The target is the bacterial ATP synthase subunit delta.

Target sequence: MTNSRAAIRYAKALLQQAQETNVLEAVAADMQEMATIIGGNEDFKSFLANPTLTATQKQAGFEAVFTAVQPLVAHTFKALLDNKRSGLTLAVAVAFTDLYEQAQGKANAVVTSAVALSESLEKEIKEKVAKLINKEVTITNLVDPSLLGGFILRVGDLQYNASVAAQLQQLEREFTNI

Starting binder sequence: MKKKLKKLIKEVEQLLGRYRRRARKAKRALREFEENHPPDDKDSRRKLRKLRLNARIFEKLYEATEAHLKKLKKKLR

Structure prediction before any mutation:
Amino acid sequence: MTNSRAAIRYAKALLQQAQETNVLEAVAADMQEMATIIGGNEDFKSFLANPTLTATQKQAGFEAVFTAVQPLVAHTFKALLDNKRSGLTLAVAVAFTDLYEQAQGKANAVVTSAVALSESLEKEIKEKVAKLINKEVTITNLVDPSLLGGFILRVGDLQYNASVAAQLQQLEREFTNI
Amino acid sequence: MKKKLKKLIKEVEQLLGRYRRRARKAKRALREFEENHPPDDKDSRRKLRKLRLNARIFEKLYEATEAHLKKLKKKLR
């Protein structure tokens, strides 16, 4: 999934604030958890995006699920909500994880699939991508039940469809071909 | 009384019903996994944690929606 410019702006602001107040690692853990929970639950994702629900209901739902997040994370969600952008919550979490991993010399591999990845497939993707790009890789699995088949793999600005094997071969050509 | 408020209450009631059904499905999936006596290994513990989390999410969404509905109904009086 390609990150929106608005989501990137929120993620960059949160990253800067977390660095300035020395809570970067704790905020990053919260963002990764939010990406996993929201990205793995289509109904919760839809709840946050539903324009007919009130800000009060969305705040209550967020707080009920995320009971111990950093103050900066809670503040960021409140800002999204006040600007009627709570539907961007997942995208902000993914964009933050992208930026955080990039700053660590790592990569975030975002895999969108119709059902949650098995642990063995997740590990295989992680290992093969890490070998191809010569970096440590974090997997973020987003579940989109509307996907008819296959996977969408994104690493940085590159996005691939089809089987995992074909996606990894395409990535290899792009990083080794000059 | 407000026409818009009655419409919102009806929409929230429908949403509450959906979260109740999802919570029941999530609890059933958790119960079925536990009743199959999964081995005590890392893979099984990870799957159990995911099933428990999913059940908790829908339970909490149901609770938040129910509380909101109660507040809306008080405004109707």

All structures and binding effects described here are computed rather than measured, and may be mistaken.

## Design 1: Phe58 and His68

The starting binder receives two edits on its second helix, Phe58 to Tyr and His68 to Tyr. The modelled interface improves greatly. Tyr58 keeps a ring against target Asp43 and adds a hydrogen bond, which the phenylalanine side chain cannot make. Tyr68 retains the packing on target Thr54 and Gln57 and also reaches target Leu53. Together these gains appear to outweigh a lost hydrogen bond between binder Thr65 and target Gln57. This design becomes the baseline.

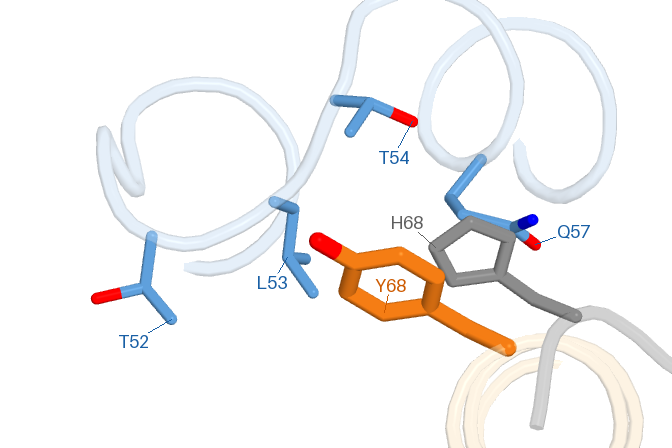
His68 to Tyr, with the old side chain in gray, the new one in orange, and target Thr52, Leu53, Thr54 and Gln57 in blue. In every panel, a dashed line is a polar contact in that particular model; some don't hold up in repeat predictions, and the text doesn't count them.

## Design 2: Leu15 and Asp43

Changing binder Leu15 to Met and Asp43 to Ala makes the modelled interaction much weaker. Like leucine, Met15 only grazes the target loop around Asn50 and Leu53. Ala43 removes a negative charge near target Glu119, but also gives up a hydrogen bond to that residue's backbone, which may matter more. Neither edit is kept.

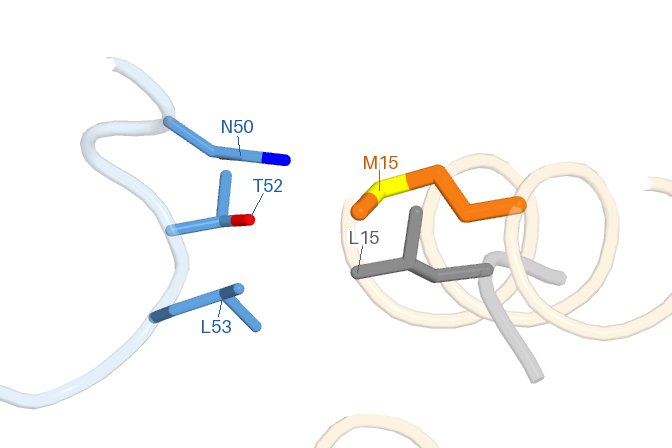
Leu15 to Met, beside target Asn50, Thr52 and Leu53.

## Design 3: Ile57 and Leu61

The binder edits Ile57 to Lys and Leu61 to Gln are predicted to be severely damaging. In the baseline, Ile57 rests on target Asn41 and Phe44, and Leu61 on target Phe44 and Phe47. The variant has no reliable placement on the target, probably because charged and polar groups are poor partners for these hydrophobic rings. The baseline stands.

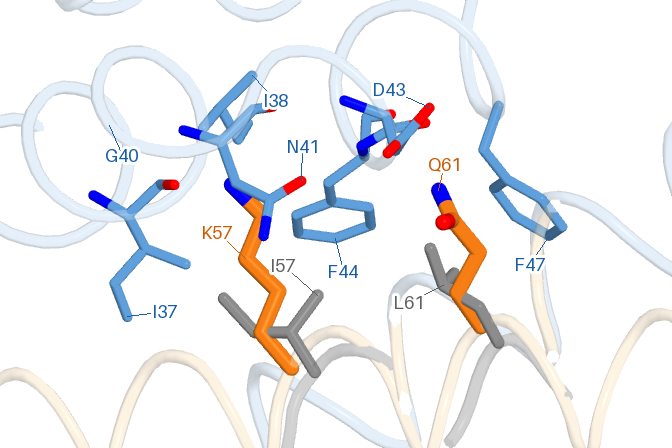
Ile57 to Lys and Leu61 to Gln, overlaid on the baseline pose near target Ile37, Asn41, Phe44 and Phe47.

## Design 4: Leu8 and Arg46

With binder Leu8 to Tyr and Arg46 to Tyr, the modelled interface deteriorates sharply. Tyr8 turns a glancing contact with target Thr52 into packing and hydrogen bonds. Tyr46, however, trades the salt bridge to target Glu122 for a hydrogen bond and loses the bond to the backbone of target Leu117. Binder Ile57 also slips off target Phe44. These losses plausibly exceed the gains, and both edits are dropped.

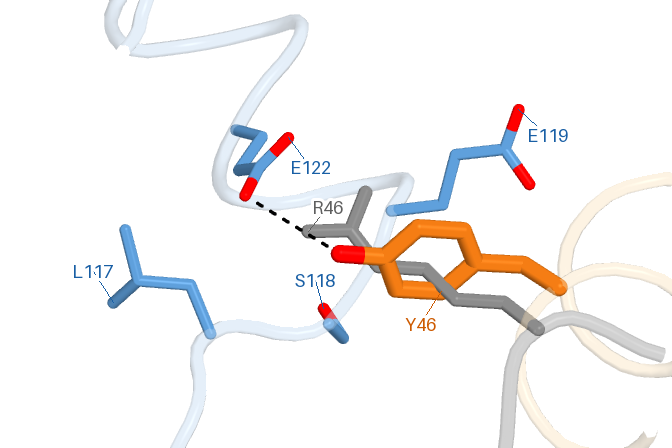
Arg46 to Tyr, with target Leu117, Ser118, Glu119 and Glu122.

## Design 5: Arg18 and Tyr68

Next come binder Arg18 to Lys and Tyr68 to Gln, and the modelled interaction gets weaker. Lys18 preserves the salt bridge to target Asp43. Gln68 still touches target Leu53 and Gln57, but leaves Thr54 for Thr52, bonding to its backbone. A broad ring may cover this patch better than a flexible amide, though the lysine could share the blame. The baseline is unchanged.

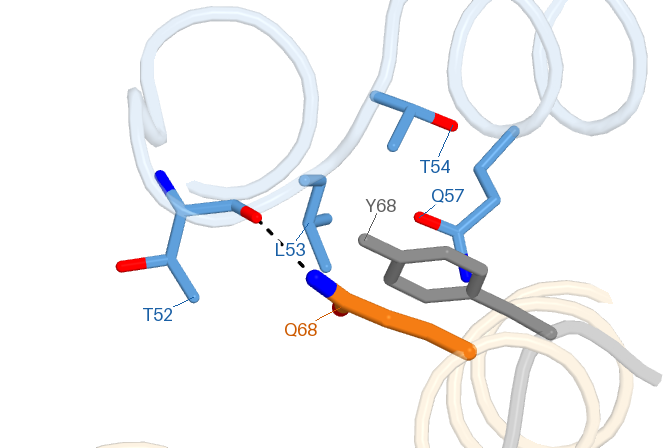
Tyr68 to Gln, against target Thr52, Leu53, Thr54 and Gln57.

## Design 6: Arg18 and Lys50

Editing binder Arg18 to Tyr and Lys50 to Tyr is predicted to be highly damaging. Tyr18 replaces the salt bridge to target Asp43 with packing and a hydrogen bond, while position 50 stays against target Ala116. Elsewhere, binder Tyr68 loses touch with target Leu53. Removing a positive partner from the target's aspartate is one likely cost, and the pair is discarded.

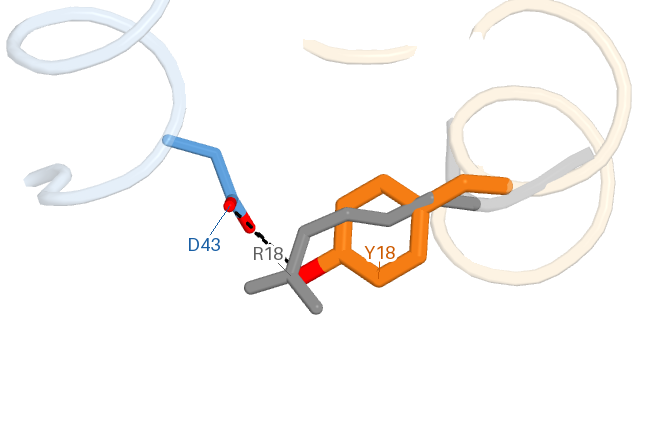
Arg18 to Tyr, next to target Asp43.

## Design 7: Glu11 and Lys42

Binder Glu11 to Leu is paired with Lys42 to Arg. The modelled interaction becomes far weaker. Arg42 lies against target Glu119 just as lysine does, but the leucine side chain cannot reproduce the hydrogen bond from Glu11 to target Thr52. That is the clearest loss, although its effect is not isolated. Neither edit carries forward.

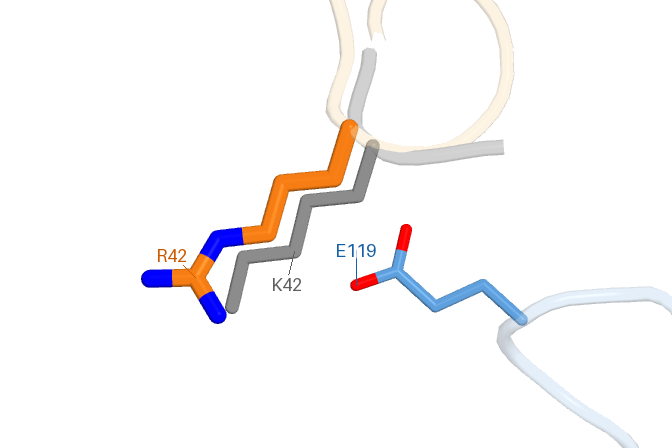
Lys42 to Arg, alongside target Glu119.

## Design 8: Lys42 and Arg46

The combination of binder Lys42 to Pro and Arg46 to Lys is predicted to be advantageous. Both positions still pack against target Glu119, and Lys46 keeps the backbone hydrogen bond to target Leu117 and the salt bridge to target Glu122. The new hydrogen bonds arise elsewhere, from binder Asp43 to target Ser120 and from binder Lys50 to the backbone of target Gly40. Binder Asp43 also escapes the nearby charge of target Glu119. Proline may steady the start of the second helix and so position its neighbor. This design is the new baseline.

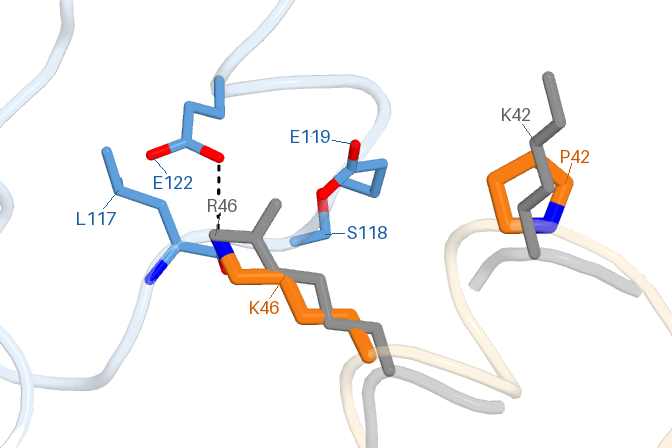
Lys42 to Pro and Arg46 to Lys, with target Leu117, Ser118, Glu119 and Glu122.

## Design 9: Lys50 and Lys60

After binder Lys50 to Ile and Lys60 to Ala, the modelled interface improves. Ile50 gives up the hydrogen bond to target Gly40 and only brushes target Ala116. Where Lys60 packs against target Ala64, alanine makes light contact with target Gly61, Ala64 and Val65. The contacts do not explain the gain; perhaps it helps to avoid confining two long, charged side chains. Both edits join the baseline.

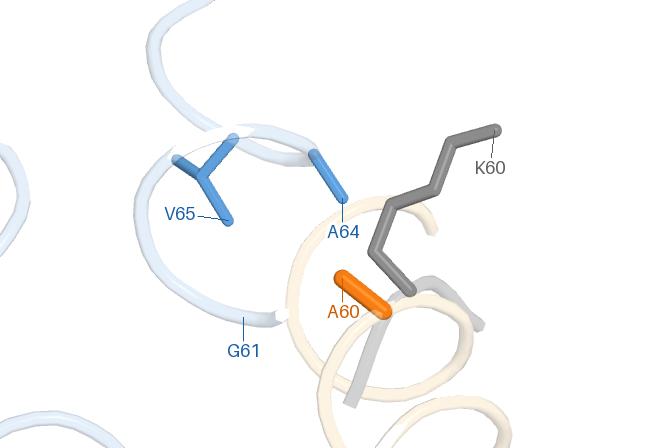
Lys60 to Ala, facing target Gly61, Ala64 and Val65.

## Design 10: Asp43 and Leu61

Changing binder Asp43 to Lys and Leu61 to Met weakens the modelled interaction. Met61 covers the same target residues as leucine: Asp43, Phe44 and Phe47. Lys43 loses the hydrogen bonds to target Glu119 and Ser120, and binder Pro42 parts from Glu119. This suggests that accepting hydrogen bonds matters more here than complementing the glutamate's charge. The baseline is retained.

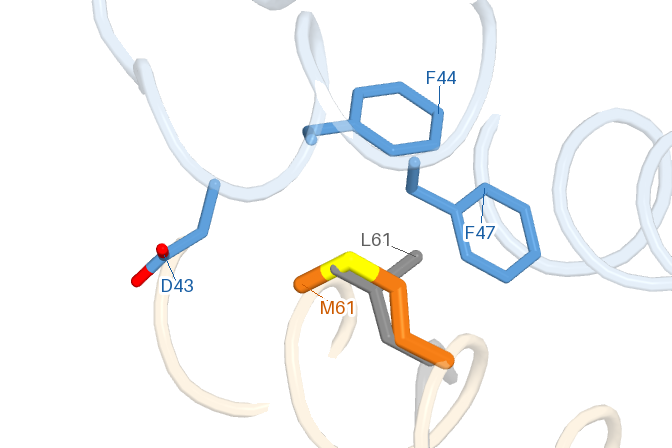
Leu61 to Met, among target Asp43, Phe44 and Phe47.

## Design 11: Arg56 and Tyr58

The binder edits are Arg56 to Tyr and Tyr58 to His, and the modelled interface deteriorates greatly. Tyr56 shifts a backbone hydrogen bond from target Val65 to target Ala64 and packs against both. His58 keeps tyrosine's packing and hydrogen bond with target Asp43. Such similar contacts leave the large decline unexplained. Both edits are set aside.

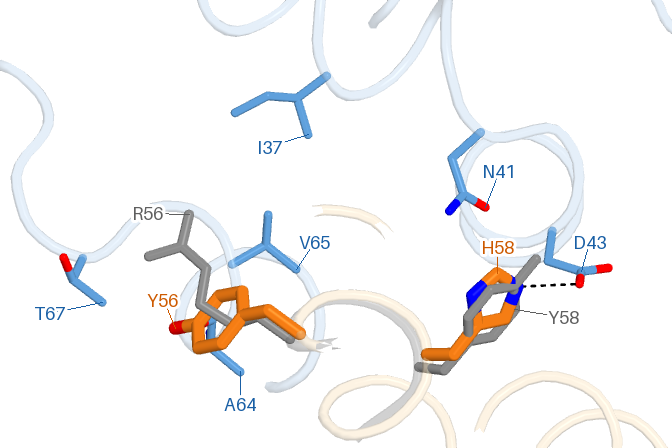
Arg56 to Tyr and Tyr58 to His, near target Ile37, Asn41, Asp43, Ala64 and Val65.

## Design 12: Lys46 and Leu61

Binder Lys46 to Arg with Leu61 to Glu is predicted to be very damaging. No dependable bound arrangement emerges. Arginine at 46 reaches target Glu122 in earlier baselines, so suspicion falls on Glu61, which would put a negative charge against target Phe44 and Phe47 and beside target Asp43. The baseline stays in place.

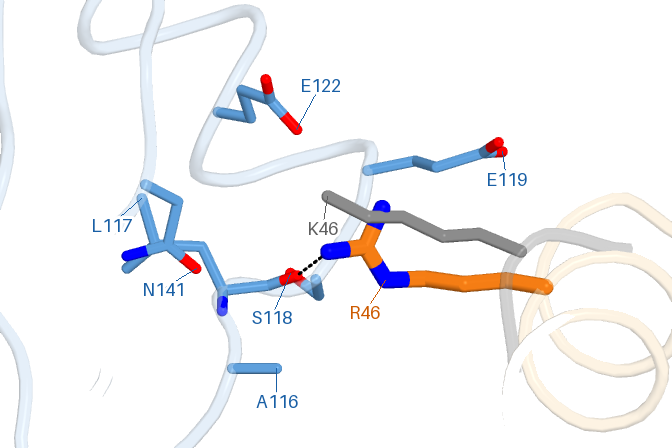
Lys46 to Arg, near target Leu117, Glu119 and Glu122.

## Design 13: Asp43 and Lys46

With binder Asp43 to Tyr and Lys46 to Arg, the modelled interaction gets weaker. Tyr43 finds no lasting contact to replace the bonds to target Glu119 and Ser120. Arg46 holds the salt bridge to target Glu122 but loses the bond to target Leu117. Binder Pro42 and Asn54 also lose contacts, suggesting that the disturbance spreads along the helix. Neither edit is adopted.

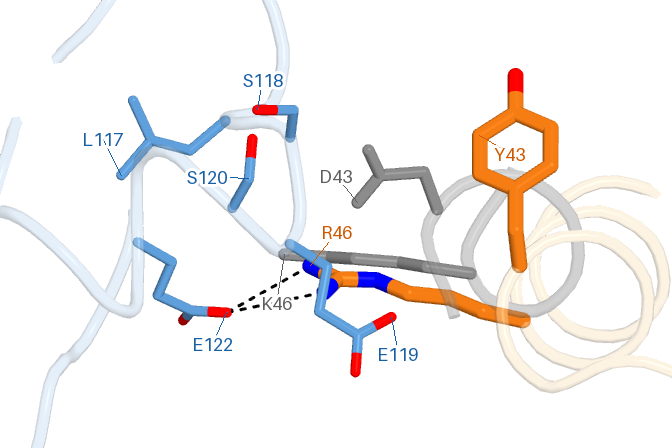
Asp43 to Tyr and Lys46 to Arg, with target Leu117, Glu119, Ser120 and Glu122.

## Design 14: Tyr19 and Ala60

Two acidic edits, binder Tyr19 to Glu and Ala60 to Glu, make the modelled interface deteriorate severely. The binder's position becomes uncertain, so only the old contacts offer clues. Glu19 removes a ring that lies on target Phe47, and Glu60 would bring a charge toward target Gly61, Ala64 and Val65. Either could be costly on these nonpolar surfaces, and both are dropped.

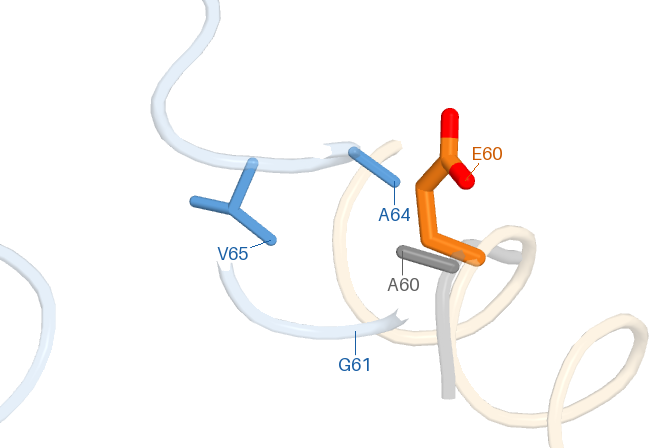
Ala60 to Glu, overlaid on the baseline pose beside target Gly61, Ala64 and Val65.

## Design 15: Pro42 and Leu61

Editing binder Pro42 to Gly and Leu61 to Tyr leaves the modelled interaction much weaker. The variant cannot be placed with confidence. Glycine may loosen the helix start that meets target Glu119, while tyrosine may be too bulky for leucine's place against target Phe44 and Phe47. The baseline holds.

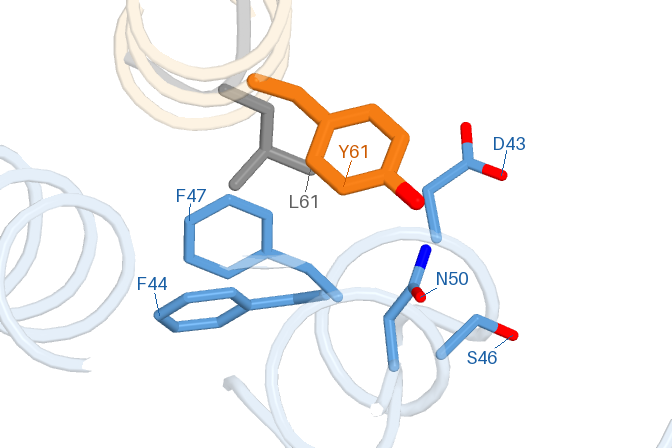
Leu61 to Tyr, with target Asp43, Phe44, Ser46, Phe47 and Asn50.

## Design 16: Glu11 and Asp43

Together, binder Glu11 to Pro and Asp43 to Ile are predicted to be strongly damaging. Neither new residue keeps a stable contact, so the hydrogen bonds to target Thr52, Glu119 and Ser120 disappear. Binder Lys46 also loses its bond to target Leu117. A proline well inside the first helix may additionally distort it. The pair is not kept.

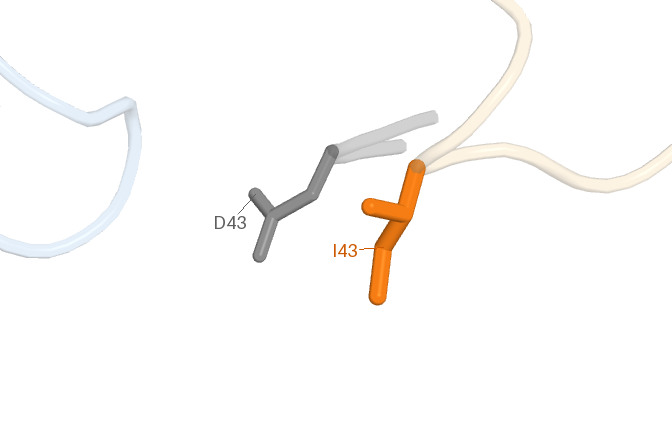
Asp43 to Ile, with the baseline binder overlaid on the new pose and no target residue near enough to draw.

## Design 17: Leu8 and Leu53

Binder Leu8 to Phe accompanies binder Leu53 to Ile. The modelled interface deteriorates sharply. Phe8 sits more fully against target Thr52, and Ile53 preserves the contact with target Ile37, but binder Glu11 loses its hydrogen bond to Thr52. The ring may displace that bond, and isoleucine may suit the helix less well than leucine. The baseline remains as it is.

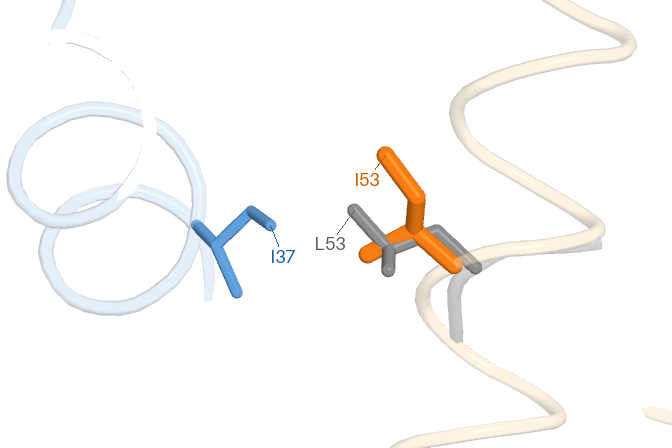
Leu53 to Ile, against target Ile37.

## Design 18: Arg22 and Arg56

With binder Arg22 to His and Arg56 to Tyr, the modelled interaction becomes far weaker. In the baseline, Arg22 forms a salt bridge with target Asp43 and Arg56 bonds to the backbone of target Val65; the variant has no trustworthy placement. Since Tyr56 still permits one in design 11, the mostly neutral His22 may contribute by removing the salt bridge. Both edits are rejected.

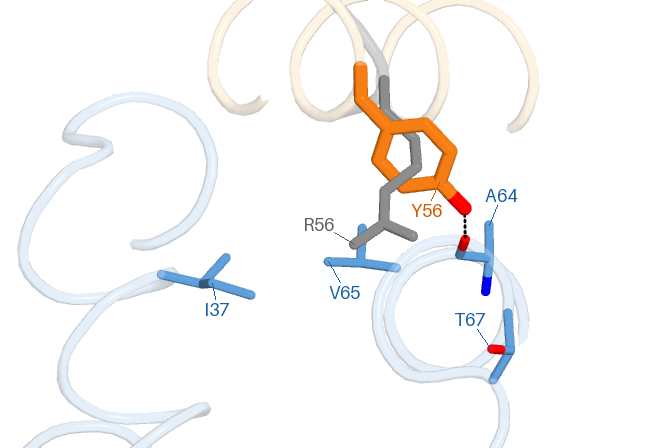
Arg56 to Tyr, near target Ile37, Ala64, Val65 and Thr67.

## What the target asks of a binder

Design 9 is the best overall, with a confidently modelled interface that is greatly improved over the start. It carries Lys42 to Pro, Arg46 to Lys, Lys50 to Ile, Phe58 to Tyr, Lys60 to Ala and His68 to Tyr.

Final binder sequence: MKKKLKKLIKEVEQLLGRYRRRARKAKRALREFEENHPPDDPDSRKKLRILRLNARIYEALYEATEAYLKKLKKKLR

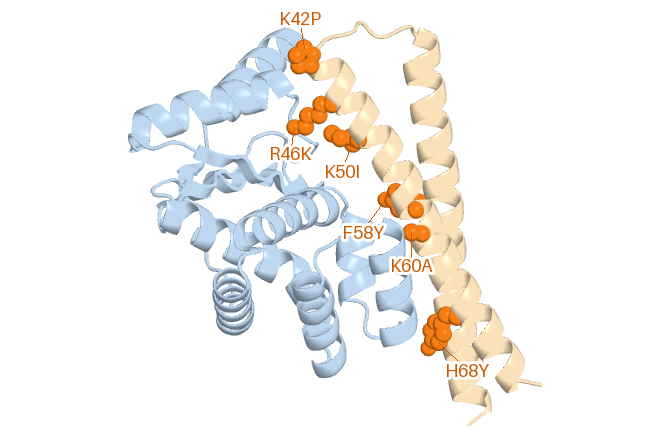
The final complex, with the target in pale blue, the binder in pale orange and the side chains that differ from the start as orange spheres.

Because the edits come in pairs, preferences at single positions are inferences. The predictions favor a hydrophobic center, with binder Tyr19, Leu53, Ile57 and Leu61 covering target Ile37, Phe44 and Phe47. Beside it, they favor surrounding target Asp43 with positive charge from binder Arg18 and Arg22 and a hydrogen bond from Tyr58.

Around target Thr52 to Gln57, the preferred binder residues are an aromatic Tyr68 and a hydrogen-bonding Glu11. At target Leu117 to Glu122, they are a rigid Pro42, a short hydrogen-bond acceptor in Asp43 and a positive Lys46. Nonpolar Ile50 and small Ala60 are favored together over lysines, with binder Arg56 retained for the backbone of target Val65.

The predictions argue against charged or strongly polar replacements in the hydrophobic center, a bulky ring at binder position 8 or 61, and any of the tested replacements for binder Asp43. They also caution against exchanging established salt bridges and hydrogen bonds for extra packing.